Design review of a minibinder against an SCP2 domain-containing protein

The site on this target, an SCP2 domain-containing protein from unclassified Gammaproteobacteria, posed a problem of mixed chemistry. Its N-terminal helix carried bulky aromatic side chains among polar and positively charged ones, so a binder had to accommodate rigid, oily rings right beside groups that are costly to take out of water.

The target sequence was: MLFRFLLWILSWRINSLSKKSEGFKKVIGDYQVVLQFKTEDLKVKRYFAFDAGKTYSKGQVHDNPTMAFVFRNSKSAMELIKKMGENPNDKTLFLMGIKDGDIKIEGDMAYMTWFQAISNYFGPEDKAA

The starting design, a helical minibinder of 63 residues, was: SRKEMIAKVIEIGYYTFEALDITDELLDEAKNESEIRKDLEEIQKKLNEILEKLSKILNKLDA

A model of the two together, with the target as the first chain:
């Protein structure tokens, strides 16, 4: 439930950033990317599409995502996201999540650097300072 | 104010996701109840449509 709601809020945040943040517009660039988020049991699923600056999101599994973040379950996902939000400068937290099996990444890993850059905007504005 | 409307729309979204969780639980419990499952799947579809509409409202309020 909470993870599903968080992803829905993120879809609103991304849409707002794509229209209002010049920094975010530059980072998303002209890339055509579909980021899939889902849990292994598929109770939570949402994808985020980026098409040369235009963004949209749907609460479903995309037929051909560019890259997918697959979480063990909603609880593990929320715990990892909370740790990363509380410790934004600790880059090891995401890697530990992979090592511990809380998250798996599927698809084109070449987009990981791009995702890391855009994810810096997902937190509250105050964290960007 | 727009901020108050945004907060209320988010609150509706929160309760809609709670309704989706309950609907999913009922679907798990109703595996052998084909007529009930059809109604629950329709409810699930309608709840997701509500979330899409709420997203559109949020985007208009944030414009």

All structures and effects on binding described here were computed, so they are plausible estimates and not measurements. At each step, a script made one replacement in the best design so far, called the reference, and the result was compared with that reference.

The first step was L58V, in the binder's second helix, where the leucine had rested against the target's W8 and W12. It was predicted to be very harmful, and the starting design remained the reference. Valine reached W12 but not W8, and the hydrogen bond between the backbone of binder L51 and target W8 also disappeared. The shorter side chain probably could not span the two tryptophans, which may have loosened the fit around W8.

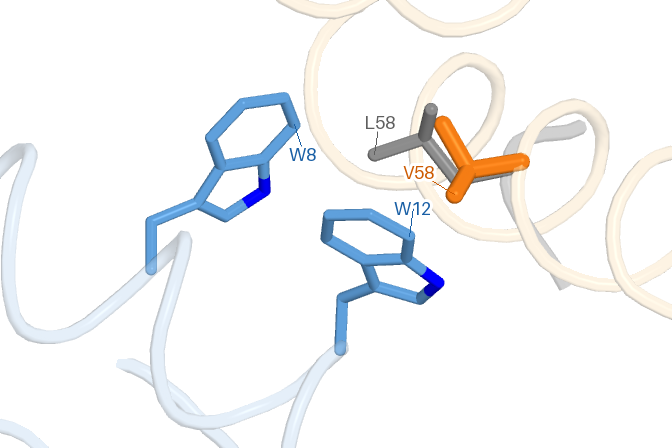
Binder replacement L58V, with the old side chain in gray, the new one in orange and target residues W8 and W12 in blue. These views use one predicted model apiece and draw its polar contacts as dashes; the text counts only contacts that most of the models share.

E52Q removed the charge from a second-helix glutamate that had only grazed the target's R46, S57, K58 and G59. The prediction was that this was harmful, so it was dropped. Glutamine made no lasting contact with the target, and the backbone hydrogen bond from binder L51 to target W8 was again lost. A weaker attraction to the nearby basic residues may have contributed, but such faint contacts did not explain the result.

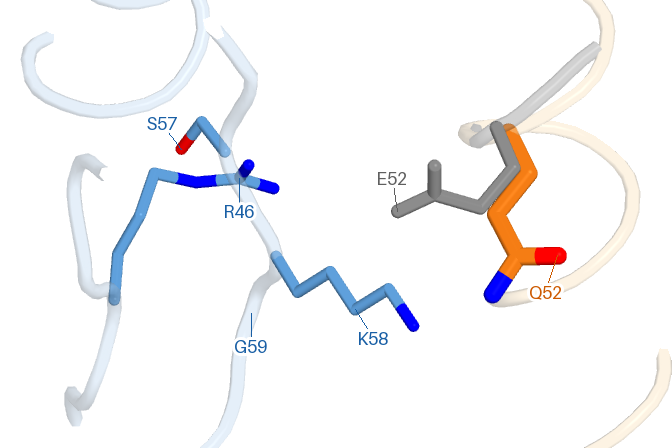
Binder replacement E52Q, shown with target residues R46, S57, K58 and G59.

In the binder's first helix, I10F put an aromatic ring in place of an isoleucine that had nestled among the target's F5, I9 and W12. This was predicted to be harmful, and isoleucine stayed. Phenylalanine kept I9 and W12 but traded F5 for W8, while binder L51 lost its backbone hydrogen bond to that tryptophan. The larger ring seems to have disturbed a hydrophobic patch that isoleucine already fitted.

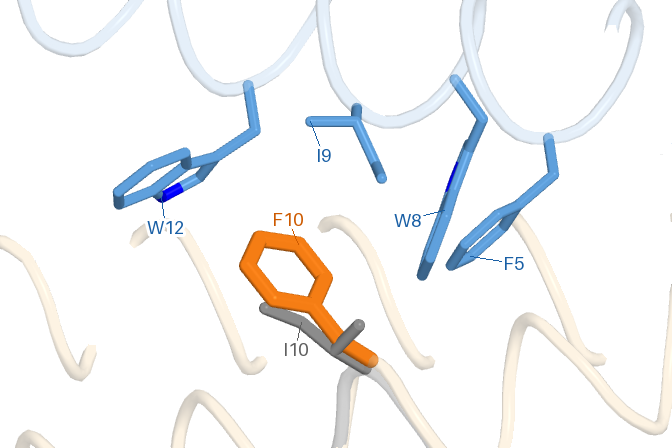
Binder replacement I10F, shown with target residues F5, W8, I9 and W12.

Further along that helix, F17N exchanged a phenylalanine lying against the target's R4, F5 and W8 for a small polar amide. The replacement was predicted to be helpful, and this design became the reference. Asparagine still touched R4 and F5 but no longer met W8. New contacts appeared elsewhere, between binder Y14 and target L2, binder L20 and target R4, and binder D24 and target K43. One reading is that the ring had crowded this spot, and that its removal let the first helix settle more closely along the target.

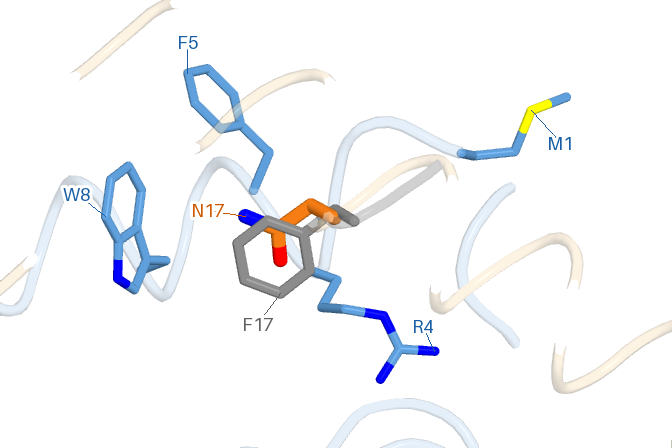
Binder replacement F17N, shown with target residues M1, R4, F5 and W8.

Next came E18A, at a first-helix glutamate that now only brushed the target's M1. It was predicted to be helpful and was carried forward with F17N in the new reference. Alanine had no stable contact with the target, so the contacts offered no explanation. The benefit may have arisen within the binder, since alanine strongly favors a helix and the change removed a negative charge about one turn from the binder's own D21.

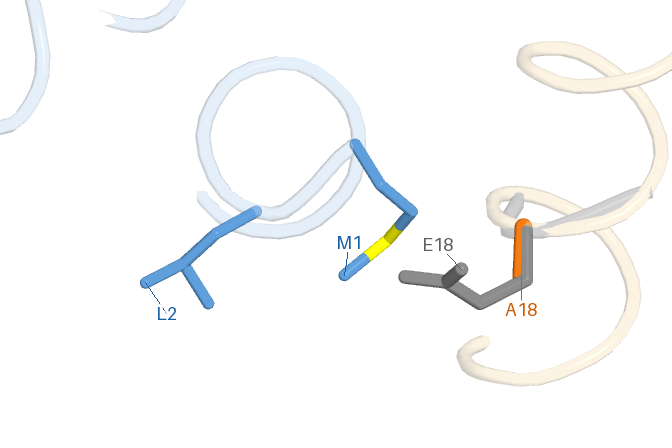
Binder replacement E18A, shown with target residues M1 and L2.

N17I placed a branched hydrocarbon where the binder's asparagine had met the target's R4 and F5. This step was predicted to be harmful and was not kept. Isoleucine retained those contacts and added the target's M1 and W8, so touching more of the target did not make a better design. Like the original phenylalanine, it brought nonpolar bulk up against W8, which apparently suited this position less well than a compact polar group.

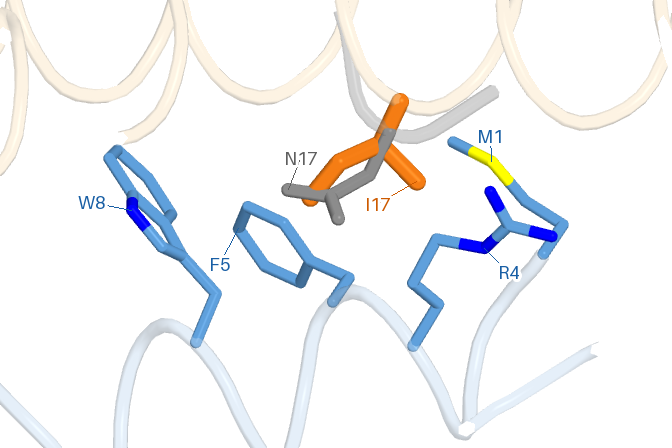
Binder replacement N17I, shown with target residues M1, R4, F5 and W8.

N17L substituted leucine for the same asparagine, again beside the target's R4 and F5. The effect was predicted to be very harmful, and asparagine remained. Leucine lay against R4, F5 and W8, and the backbone hydrogen bond between binder L51 and target W8 was lost. Phenylalanine, isoleucine and leucine had all reached W8 and all fared worse than asparagine, suggesting that a hydrophobic group here interfered with how the binder seated around that ring. Because leucine and asparagine branch alike, polarity may have mattered as well as size.

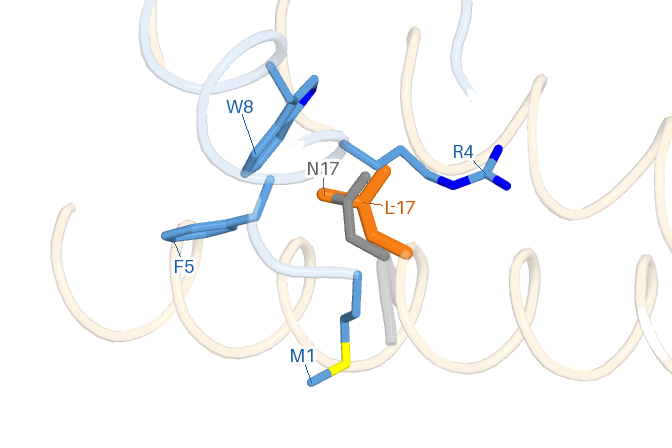
Binder replacement N17L, shown with target residues M1, R4, F5 and W8.

A18I enlarged the first-helix alanine, which had made no persistent contact with the target. It was predicted to be harmful, and the reference kept alanine. Isoleucine found no regular partner on the target either, leaving no direct explanation at the interface. Its branch next to the backbone makes it a poorer helix former than alanine, which could account for the loss.

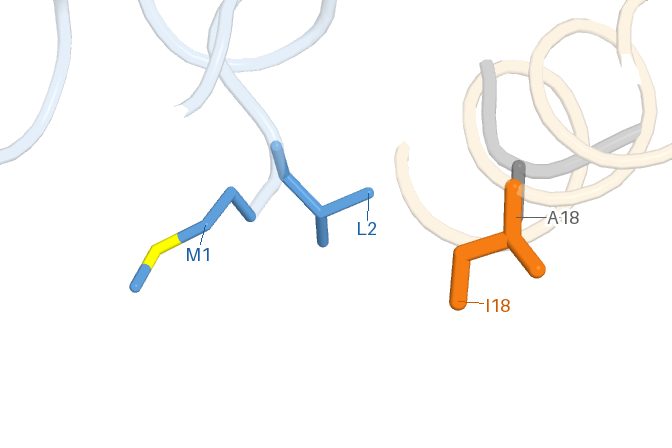
Binder replacement A18I, shown with target residues M1 and L2.

D24S replaced a first-helix aspartate that had formed a salt bridge with the target's R4 and leaned against its K43. The change was predicted to be harmless, but with no clear gain it was not adopted. Serine kept the K43 contact and gave up the salt bridge. Binder D21 also paired with target R4, which may have made the charge at position 24 dispensable.

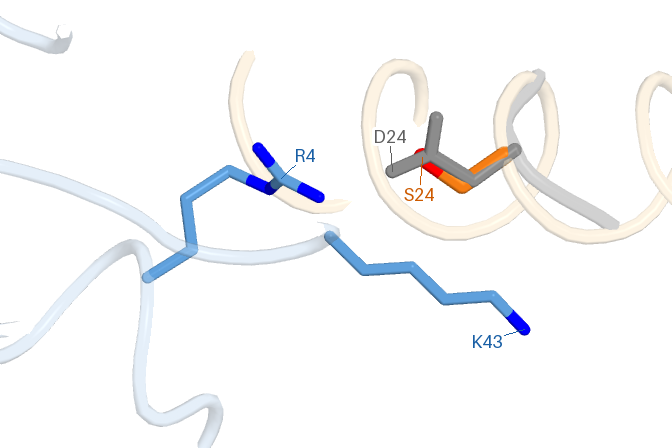
Binder replacement D24S, shown with target residues R4 and K43.

One turn back along the binder, L20Q introduced an amide where leucine had lain alongside the target's R4. This was predicted to be harmless, and the reference did not change. Glutamine made the same contact. Both side chains have carbon atoms that can lie against an arginine, so the position probably needed some reach more than it needed a fully nonpolar tip.

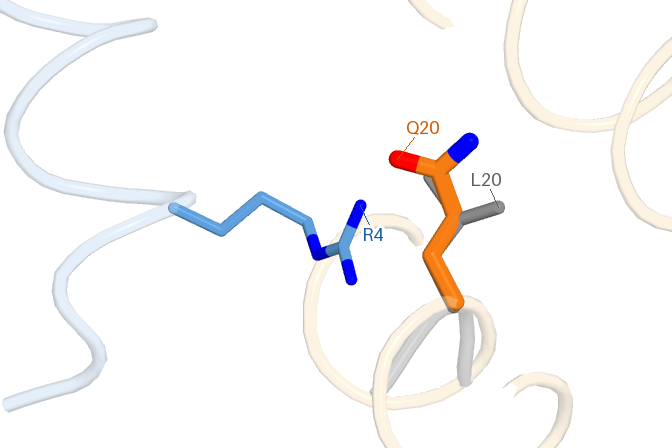
Binder replacement L20Q, shown with target residue R4.

Y14M swapped a first-helix tyrosine, which had rested on the target's F5, for methionine. The swap was predicted to be harmful and was discarded. Methionine still touched F5, so no lost partner accounted for the result. A broad, rigid ring may simply have matched the phenylalanine better than a narrow, flexible chain did.

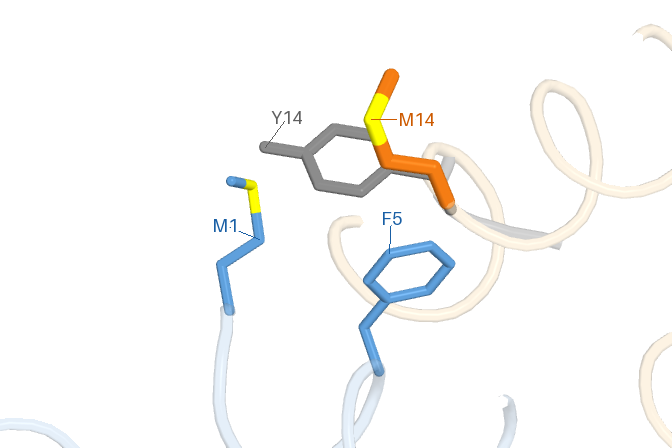
Binder replacement Y14M, shown with target residues M1 and F5.

D21G took away the side chain of a first-helix aspartate that had been in a salt bridge with the target's R4. It was predicted to be harmful, so aspartate was retained. Glycine had only a glancing contact with R4. The contrast with D24S suggested that binder D21 was the more important partner for this arginine. However, glycine also destabilizes helices, and this step could not separate that cost from the loss of charge.

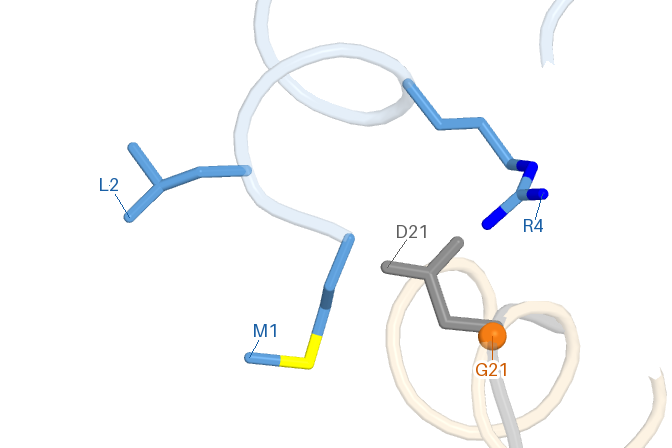
Binder replacement D21G, shown with target residues M1, L2 and R4.

On the binder's second helix, N59D put a charge on a residue that had both touched and hydrogen-bonded to the target's N15. The outcome was predicted to be neutral, and the reference stood. Aspartate lost the hydrogen bond and only skimmed the target's W12, N15 and K19. That bond was probably worth little, as is common when water can satisfy the same polar groups.

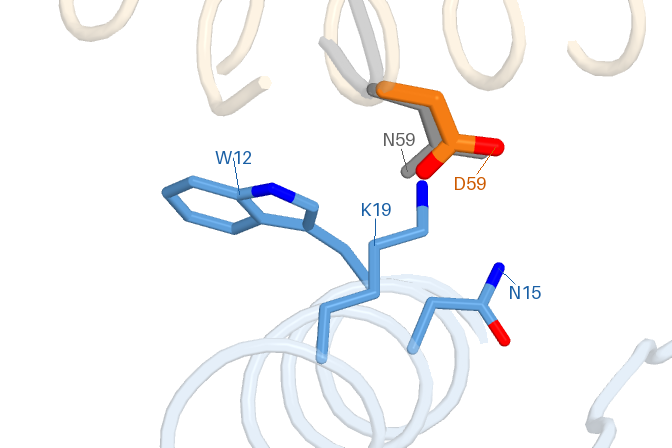
Binder replacement N59D, shown with target residues W12, N15 and K19.

E52K reversed the charge of the binder glutamate that, in this reference, lightly touched only the target's G59. The reversal was predicted to be harmless, though it was not carried forward. Lysine made no sustained target contact, and binder N59 no longer sat closely against target N15. This argued against a need for negative charge at position 52. E52Q had been tested on a different reference, and the contacts left the difference between the two outcomes unresolved.

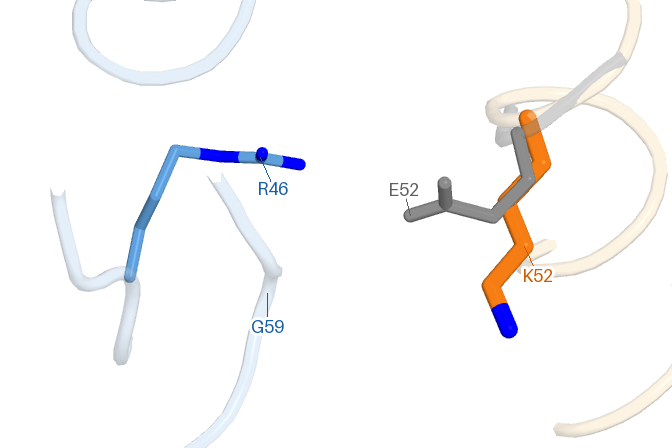
Binder replacement E52K, shown with target residues R46 and G59.

G13L added a side chain to a first-helix glycine that had been in marginal contact with the target's F5 and W8. This replacement was predicted to be severely harmful, and glycine stayed. The binder could no longer be placed on the target with any certainty, so there were no reliable new contacts to read. Most likely the glycine had left room for the target's aromatic rings, and leucine filled that space.

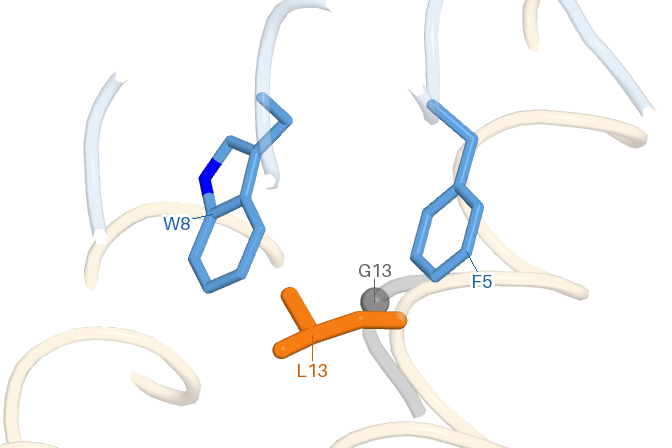
Binder replacement G13L, shown with target residues F5 and W8.

L54Y brought tyrosine to a second-helix position where leucine had flanked the target's W8. It was predicted to be harmless and left the reference as it was. Tyrosine also lay against W8. This side of the tryptophan apparently had room for either an aliphatic or an aromatic neighbor, with no evident reward for the larger one.

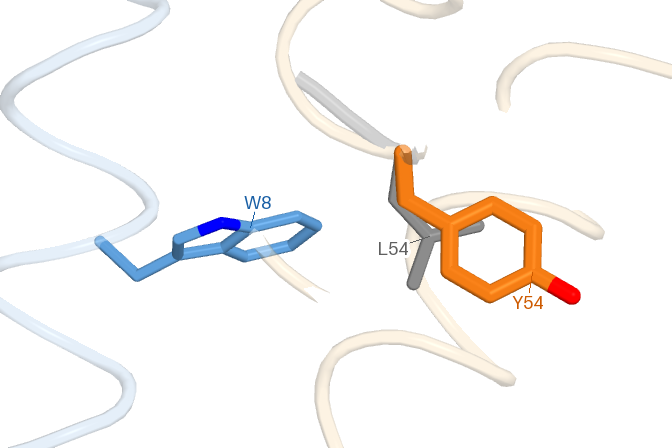
Binder replacement L54Y, shown with target residue W8.

Near the binder's C-terminus, D62E lengthened an aspartate that had rested on target W12, hydrogen-bonded to W12 and S16, and held target K20 through a salt bridge and a backbone hydrogen bond. The extra length was predicted to be harmless, without earning a place in the reference. Glutamate preserved all of these interactions and also pressed against K20, while binder N59 lost its close fit with target N15. The shared carboxylate presumably mattered more than its exact reach.

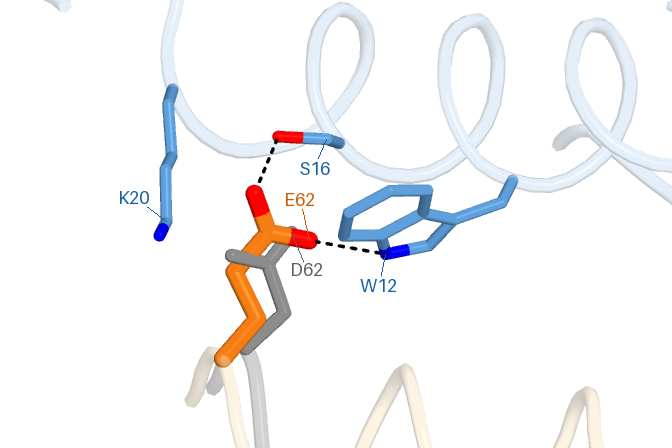
Binder replacement D62E, shown with target residues W12, S16 and K20.

A18L put leucine in place of the first-helix alanine that had no consistent partner on the target. The step was predicted to be neutral, so alanine was kept. Leucine reached the target's L2, with no clear benefit. Alanine and leucine both form helices more readily than isoleucine and both lack the charge of glutamate, which fitted the idea that position 18 acted mainly through the binder's own helix.

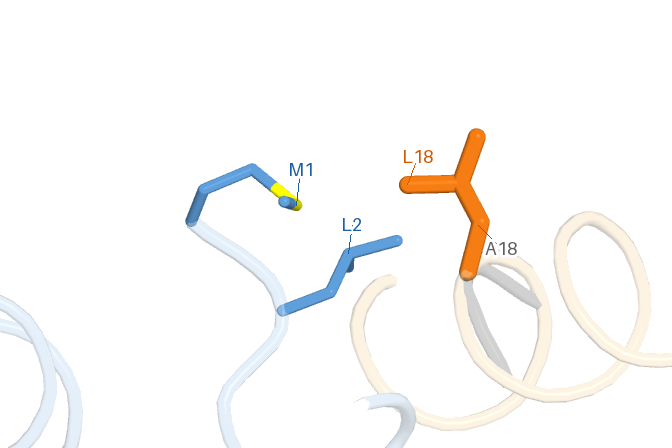
Binder replacement A18L, shown with target residues M1 and L2.

S55G removed a second-helix serine side chain that had hydrogen-bonded to the target's W8. Its removal was predicted to be harmless, and the reference was unchanged. Glycine lost the bond and scarcely met W8. The serine may have been redundant because the backbone of binder L51 also offered that tryptophan a hydrogen bond.

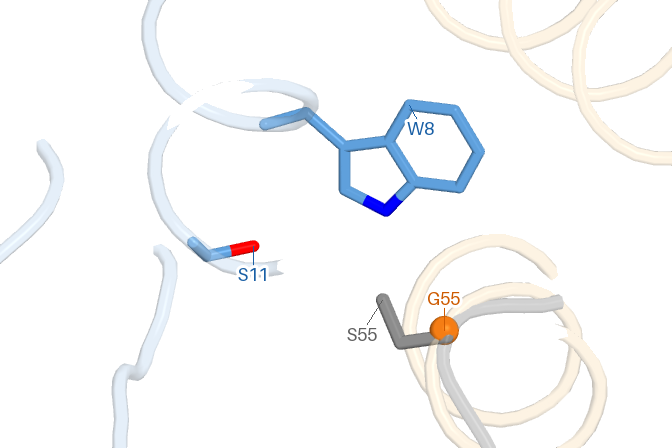
Binder replacement S55G, shown with target residues W8 and S11.

The best design overall carried F17N and E18A. It was predicted to be far better than the starting design, and its interface was modelled with confidence.

Its sequence was: SRKEMIAKVIEIGYYTNAALDITDELLDEAKNESEIRKDLEEIQKKLNEILEKLSKILNKLDA

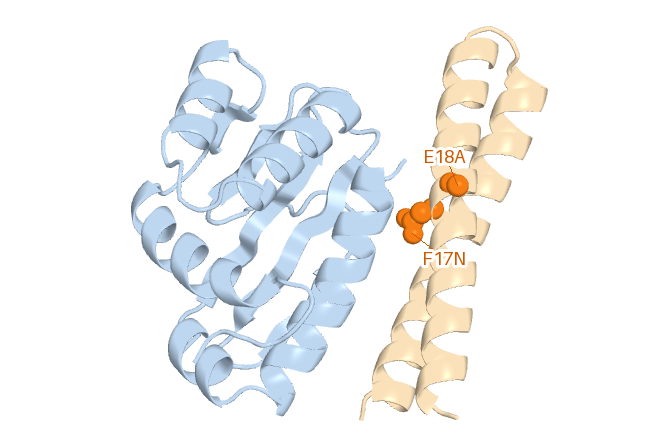
The whole final complex, with the target in pale blue, the binder in pale orange and the side chains changed by F17N and E18A as orange spheres.

Taken together, the predictions favored a binder with a closely fitted hydrophobic surface around the target's F5, W8, I9 and W12. On the binder, that meant isoleucine over phenylalanine at position 10, tyrosine over methionine at 14, and a leucine at 58 long enough to reach both tryptophans. Binder I6 also lay against target W12 but was never varied, and position 54 accepted leucine or tyrosine. The hydrogen bond from the binder's L51 backbone to target W8 looked worth preserving, since its loss accompanied several harmful replacements, although no step isolated its contribution. Leaving room appeared to matter too: the predictions favored glycine at binder position 13 and a small polar asparagine at 17, with an uncharged, helix-friendly alanine or leucine at 18.

Around that core, the favored design met the target's basic residues with acidic ones, pairing binder D21 with target R4, the untested binder D28 with target K43, and aspartate at binder position 62 with target K20, where glutamate served about as well. Binder positions 20, 24, 55 and 59 each tolerated the single replacement tried, while position 52 gave mixed results. The predictions weighed against glycine at binder position 21 and isoleucine at 17 or 18, and most heavily against leucine at 13 or 17 and the shorter valine at 58.